# Side chains at the interface of an arsenate reductase minibinder

The target was arsenate reductase from Cytophagales: MKTHPSELYFYHSPGQPIDKQTLAYAHSLSKFINQIDVVKEKITTTQWNSLLMKLNLRAKDLLNRAHPDYQMHIAGKNWDEESWLNILVKYPHLIKSPIAIWRNKAILCRTPSDILKFN

The starting design was a 92-residue minibinder: DVFEFIFDKKDGEIDIKAGDRLFDFDEDDLIEMKNDDNVFDQVFNTLIVFLAEGAKIKLSDSEKEAYRIALRELLSSMDLVDALEKFVNLFN

Here is the predicted structure of the unmutated complex.
């Protein structure tokens, strides 16, 4: 897997208003934006592991834990590290977005202006 | 069976246990709840189901709305974690 340092990789999910707002800020940072739909793209465990290392986050930190699917199927169970990566693959609709990668840094954006932390 | 809800906060993590069932999230989710009505609704709609099921009660839409208002009032009047703990304890 190869990324280009001048390109901003923007991981997003359908129907989330924060993603649209954050994308607007992303255009102020880079002329070249690659948008990746986390639900439709078949992102592998290897790709998720690489992203988590850049974010310095646990897989659990990427999940919308208020969602019923998390609470019903995932919460309270003893998962090993590989199982956590498989959960990201199996439940892409639970993944918090947007996530941006630019210049070998990654940010999970909690507010639309968080993407400006790349500066 | 009816279980006592056990509330625990540790290192930015929030756990609510009822027997072998767990509702967990982080303190950042609480901050987002306060600042975004959509996040509040998502958390509330999931939490109220977890609490009602653990307490073995059935809530009408008007009862759910009353609890929704109560949680919003608690979050506006005290520390966010304390507000959530107080809200959960209404079901004990």

The target site combined helix residues K60, D61, P68, Y70 and Q71 with loop residues R58, N64, R65, A66, H67, A75, G76, K96 and R110. It was rich in positive charge, and the binder faced it with its second and third strands and first two helices.

All structures were computed rather than measured, and every binding outcome was a prediction drawn from a modeled interface. Each variant carried replacements in the binder and was compared with the baseline, the best design up to that point.

## Variant 1

Replacing E with R at position 13, on the second strand, reduced predicted binding. E13 had formed salt bridges with target R58 and R65, despite lying near the acidic D61. The variant could not be placed reliably, but repulsion between arginines was a plausible cause.

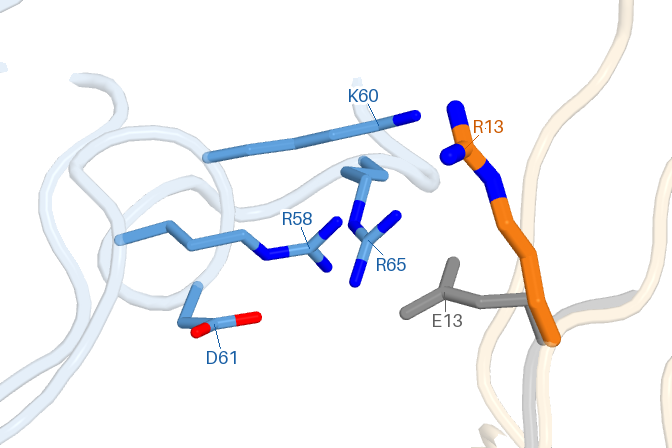
E to R at position 13, overlaid on the baseline pose, with the old side chain gray, the new one orange and target R58, K60, D61 and R65 blue. Here and below, any dashes link polar atoms that lie close in one sampled model; the description keeps to bonds found in a majority of the models.

## Variant 2

With D to A at position 24, on the third strand, predicted binding was reduced. D24 had paired with target K60 and R65, hydrogen-bonded to and packed against Y70, and made a backbone hydrogen bond to Q71. The new pose was uncertain, but alanine has no carboxylate to sustain those polar side-chain contacts.

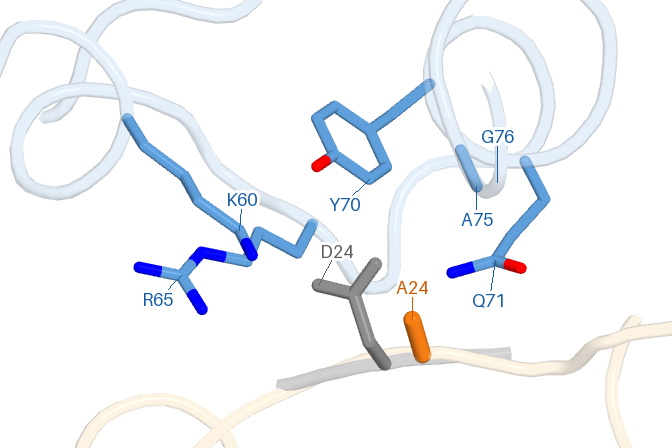
D to A at position 24, with target K60, R65, Y70 and Q71.

## Variant 3

Q to I at position 42, in the second helix, left predicted binding essentially unchanged and was not kept. Q42 had hydrogen-bonded to target N64, which isoleucine's side chain cannot do. That bond therefore seemed dispensable, although the variant's placement was uncertain.

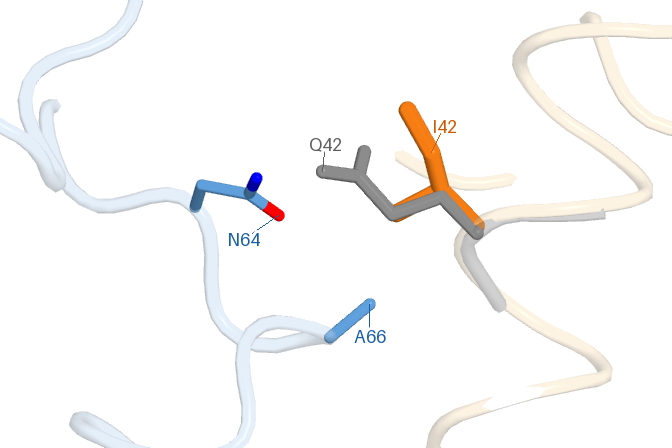
Q to I at position 42, overlaid on the baseline pose beside target N64 and A66.

## Variant 4

D to T at position 24 reduced predicted binding. No dependable pose emerged. Threonine can hydrogen-bond but cannot reproduce aspartate's salt bridges to target K60 and R65, suggesting that polarity alone was insufficient.

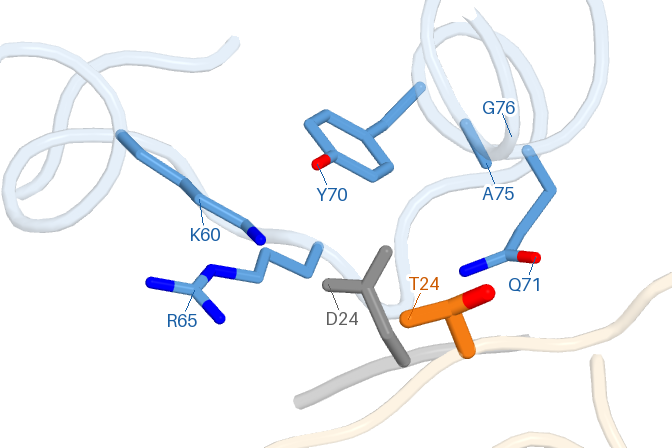
D to T at position 24, with target K60, R65, Y70 and Q71.

## Variant 5

Together, E to Y at position 13 and T to I at position 46 reduced predicted binding. T46, in the second helix, had rested against target A66 and hydrogen-bonded to its backbone. The pair removed both that threonine's hydroxyl and E13's charge, and the uncertain pose left their contributions unresolved.

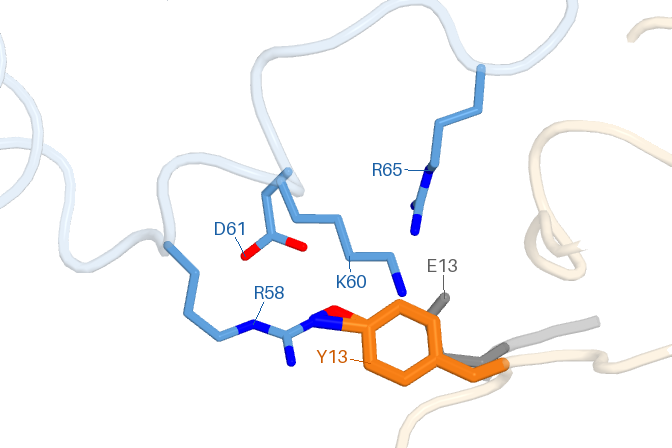
E to Y at position 13, with target R58, K60, D61 and R65.

## Variant 6

On its own, E to Y at position 13 reduced predicted binding. The pose was again unreliable, but neutral tyrosine presumably gave up the attraction to target R58 and R65. The preceding loss therefore need not have come from position 46.

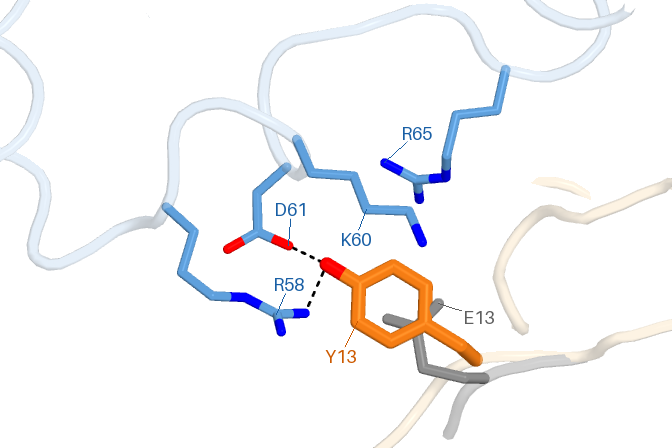
E to Y at position 13, beside target R58, K60, D61 and R65.

## Variant 7

After L to S at position 22, on the third strand, predicted binding was about the same, and the baseline stood. Leucine had packed against target A75 and G76, whereas serine only grazed them and Q71. A large hydrophobic side chain appeared unnecessary here.

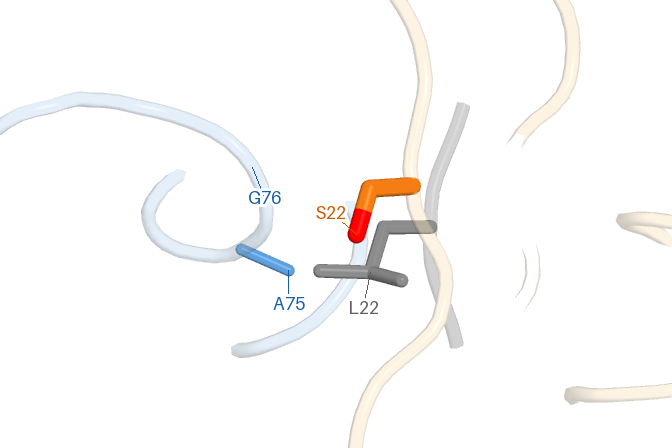
L to S at position 22, with target A75 and G76.

## Variant 8

Combining D to E at position 24 with T to K at position 46 reduced predicted binding. Glutamate lengthened the acid that had faced target K60 and R65, while lysine replaced the threonine at target A66 and brought positive charge toward a basic site. Either could have hurt, and no trustworthy pose was available.

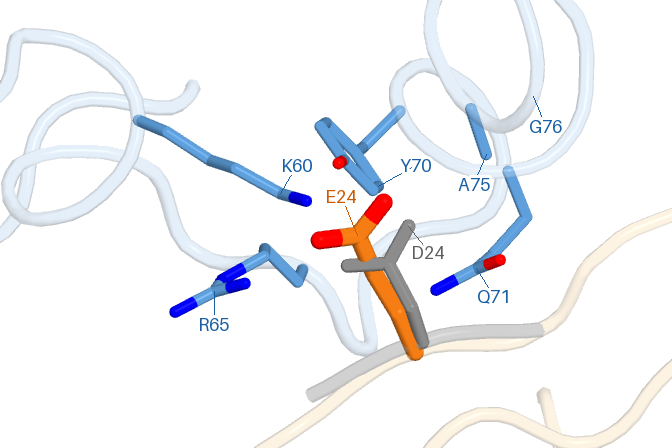
D to E at position 24, overlaid on the baseline pose beside target K60, R65, Y70 and Q71.

## Variant 9

F to S at position 23, on the third strand, reduced predicted binding. F23 had lain against target Q71. Small, polar serine probably could not supply the same packing surface, though its own contacts remained uncertain.

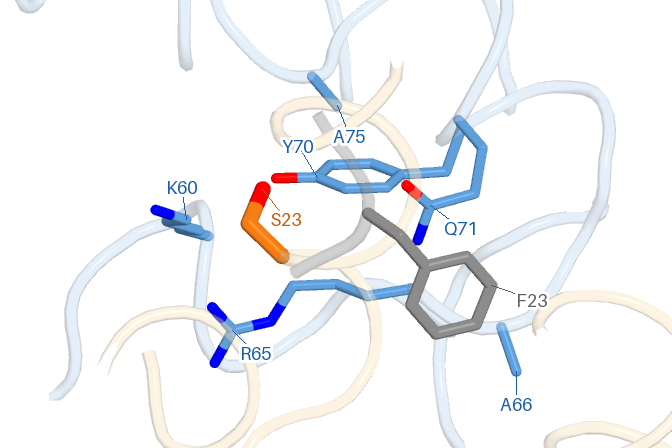
F to S at position 23, overlaid on the baseline pose beside target residues including R65, Y70 and Q71.

## Variant 10

V to F at position 43, in the second helix, improved predicted binding and set a new baseline. Both side chains packed against target A66, and binder Q42 now did so too. The broader ring may have filled the space around this small target residue more fully.

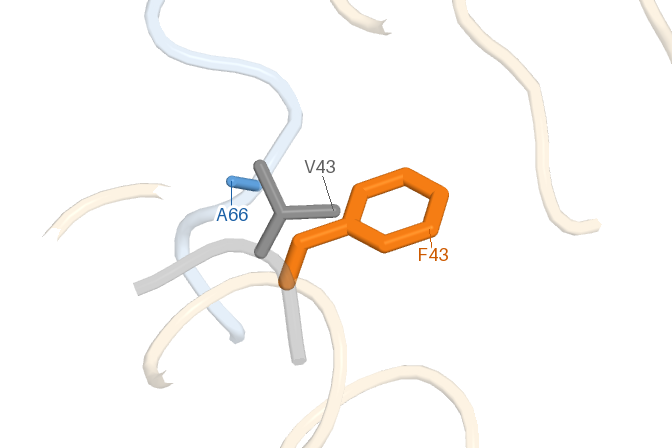
V to F at position 43, with target A66.

## Variant 11

With F to A at position 23, predicted binding was greatly reduced. Alanine removed the ring that had met target Q71, and the complex could not be modeled reliably. Since serine had also fared poorly, bulk seemed important, whether for touching the target or supporting the binder's strand.

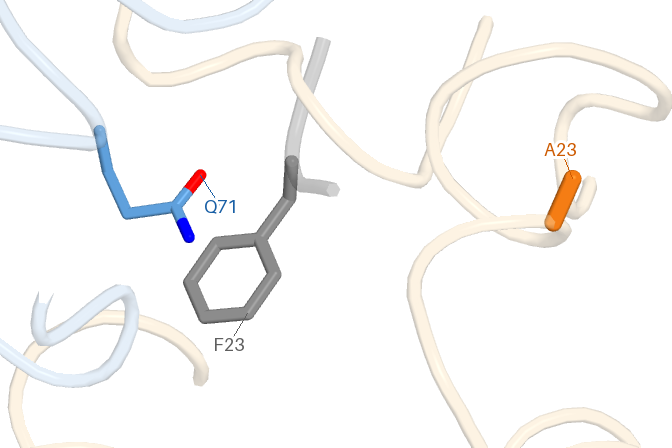
F to A at position 23, overlaid on the baseline pose beside target Q71.

## Variant 12

F to L at position 25, on the third strand, greatly improved predicted binding and was carried forward. F25 had packed against target R65, which leucine scarcely reached.

The gains lay elsewhere: binder F43 packed against target R65, binder L22 met target A75, and binder D24 hydrogen-bonded to the backbone of target G76. Binder E13 also lost its close approach to the like-charged target D61. The smaller residue may have let its neighbors settle better, outweighing the lost links from binder D29 and Q42 to target K96 and N64, respectively.

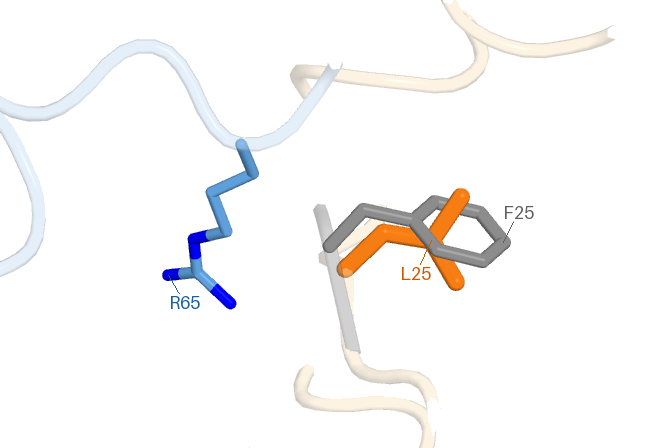
F to L at position 25, with target R65.

## Variant 13

D to E at position 24, paired with Q to R at position 42, sharply reduced predicted binding. The longer acid switched its salt bridge from target R65 to K60. Binder E13 also lost R65, and binder T46 lost its packing against target Q71. Position 42 only brushed target N64 and A66 before and after, so the contacts pointed toward position 24 without isolating it.

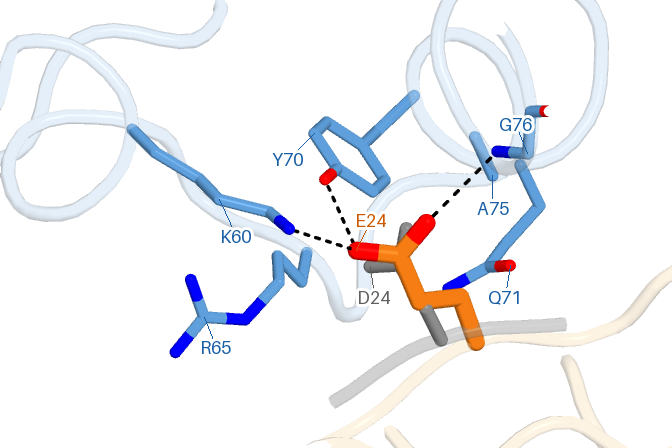
D to E at position 24, with target K60, R65, Y70 and G76.

## Variant 14

On this baseline, E to Y at position 13 greatly reduced predicted binding. Glutamate had formed salt bridges with target R58, K60 and R65, whereas tyrosine only hydrogen-bonded to and packed against R58. Binder D24 lost its bridge to R65 as well. Aromatic packing was apparently a poor substitute for charge in this basic cluster.

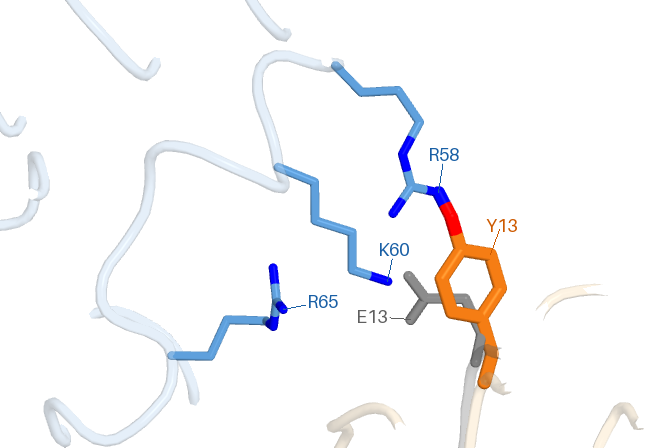
E to Y at position 13, with target R58, K60 and R65.

## Variant 15

F to I at position 43 brought a large reduction in predicted binding. Isoleucine still met target A66 but no longer packed against R65, and binder D24 lost its contacts with target A75 and G76. Like valine, isoleucine branches near the backbone and probably lacked the ring's reach.

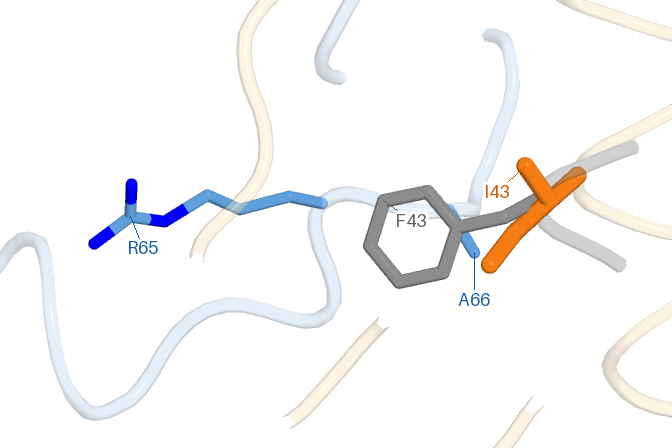
F to I at position 43, with target R65 and A66.

## Variant 16

With L to T at position 22, predicted binding improved, and the replacement joined the baseline. Threonine kept leucine's packing against target G76 but not A75, so the contacts did not explain the gain. Its preference for strands, stronger than that of leucine or serine, may have helped.

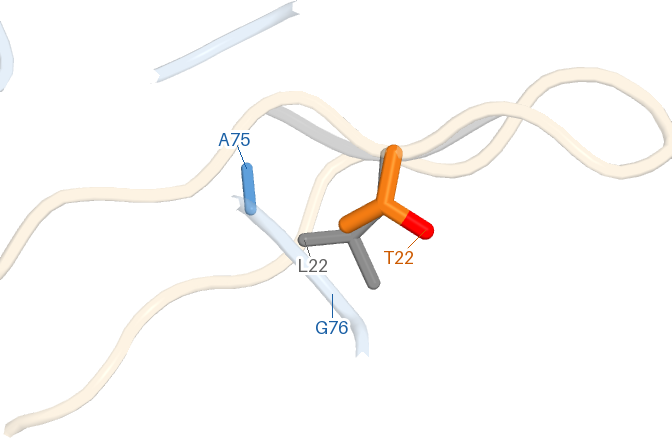
L to T at position 22, with target A75 and G76.

## Variant 17

T to M at position 22 reduced predicted binding. Both residues rested against target G76, leaving no clear explanation in the contacts. Long, flexible methionine gained no new partner and perhaps supported the strand less well.

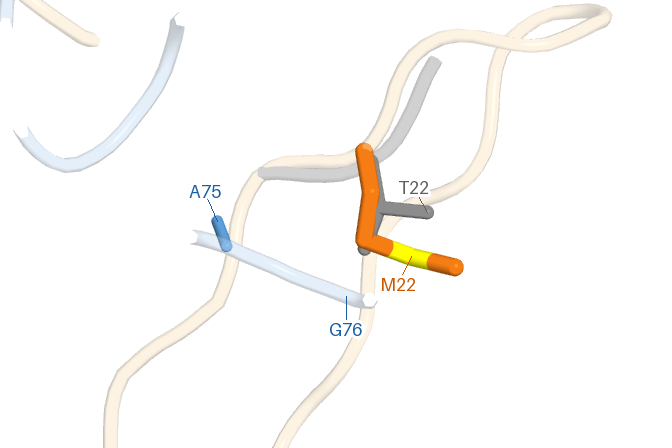
T to M at position 22, with target A75 and G76.

## Variant 18

D to S at position 26 and D to N at position 36 together improved predicted binding, and both were kept. On the third strand, D26 had bridged to target R65 but sat near the acidic D61; serine only skimmed R65. Position 36, in a loop, had no lasting target contact in either form.

Binder D29 regained its salt bridge with target K96, while binder E13 again approached target D61. Relief of repulsion at position 26 may have contributed, but neither replacement was tested alone.

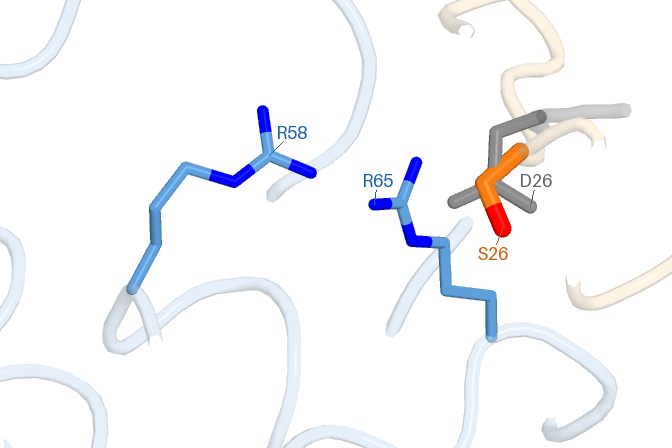
D to S at position 26, with target R58 and R65.

## Variant 19

Made alone, D to E at position 24 reduced predicted binding. Glutamate retained aspartate's contacts and added a salt bridge to target K60. However, binder E13 lost its own bridge to K60, along with its proximity to target D61, and binder D29 lost its bridge to target R65. The extra length seemed to disturb the surrounding charge network.

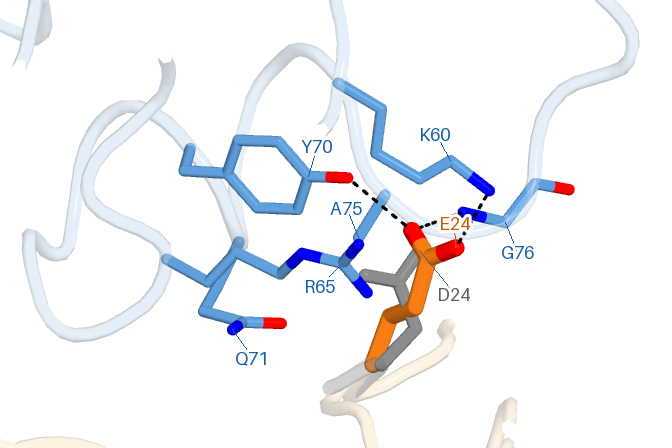
D to E at position 24, with target K60, R65, Y70 and G76.

## The final design and what the target favors

Variant 18 was the best overall: DVFEFIFDKKDGEIDIKAGDRTFDLSEDDLIEMKNNDNVFDQFFNTLIVFLAEGAKIKLSDSEKEAYRIALRELLSSMDLVDALEKFVNLFN

It carried L to T at position 22, F to L at position 25, D to S at position 26, D to N at position 36 and V to F at position 43. Its predicted binding was greatly improved over the start, and its interface was modeled with confidence.

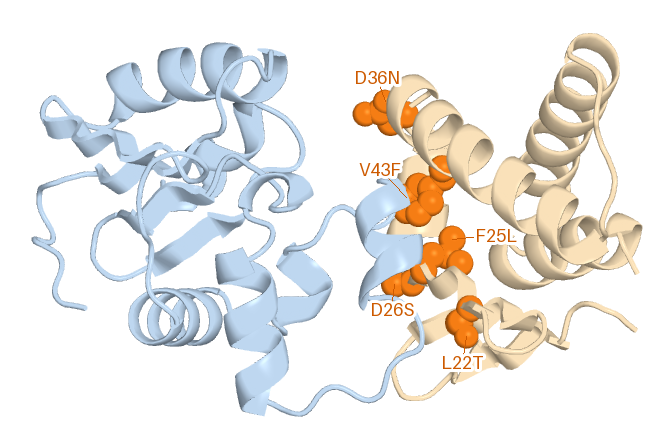
The final complex, with the target pale blue, the binder pale orange and side chains differing from the start as orange spheres.

The predictions favored well-placed acids facing the target's basic residues: binder E13 against R58, K60 and R65, and the short D24 against R65, Y70 and the G76 backbone. Binder D29 and E32 added salt bridges, reaching target K96 and R110 respectively, but were never varied. Binder T46 bonded to the backbone of target A66 and was never replaced alone.

For packing, the predictions favored phenylalanine at binder position 23, against target Q71, and at 43, across target R65 and A66. Bulk did not help everywhere, since leucine outperformed phenylalanine at 25 and compact threonine did best at 22. S26 and N36 were supported only as a pair. The choices to avoid, by these predictions, were arginine or tyrosine at 13, a neutral residue or longer acid at 24, small residues at 23 and branched aliphatic residues at 43.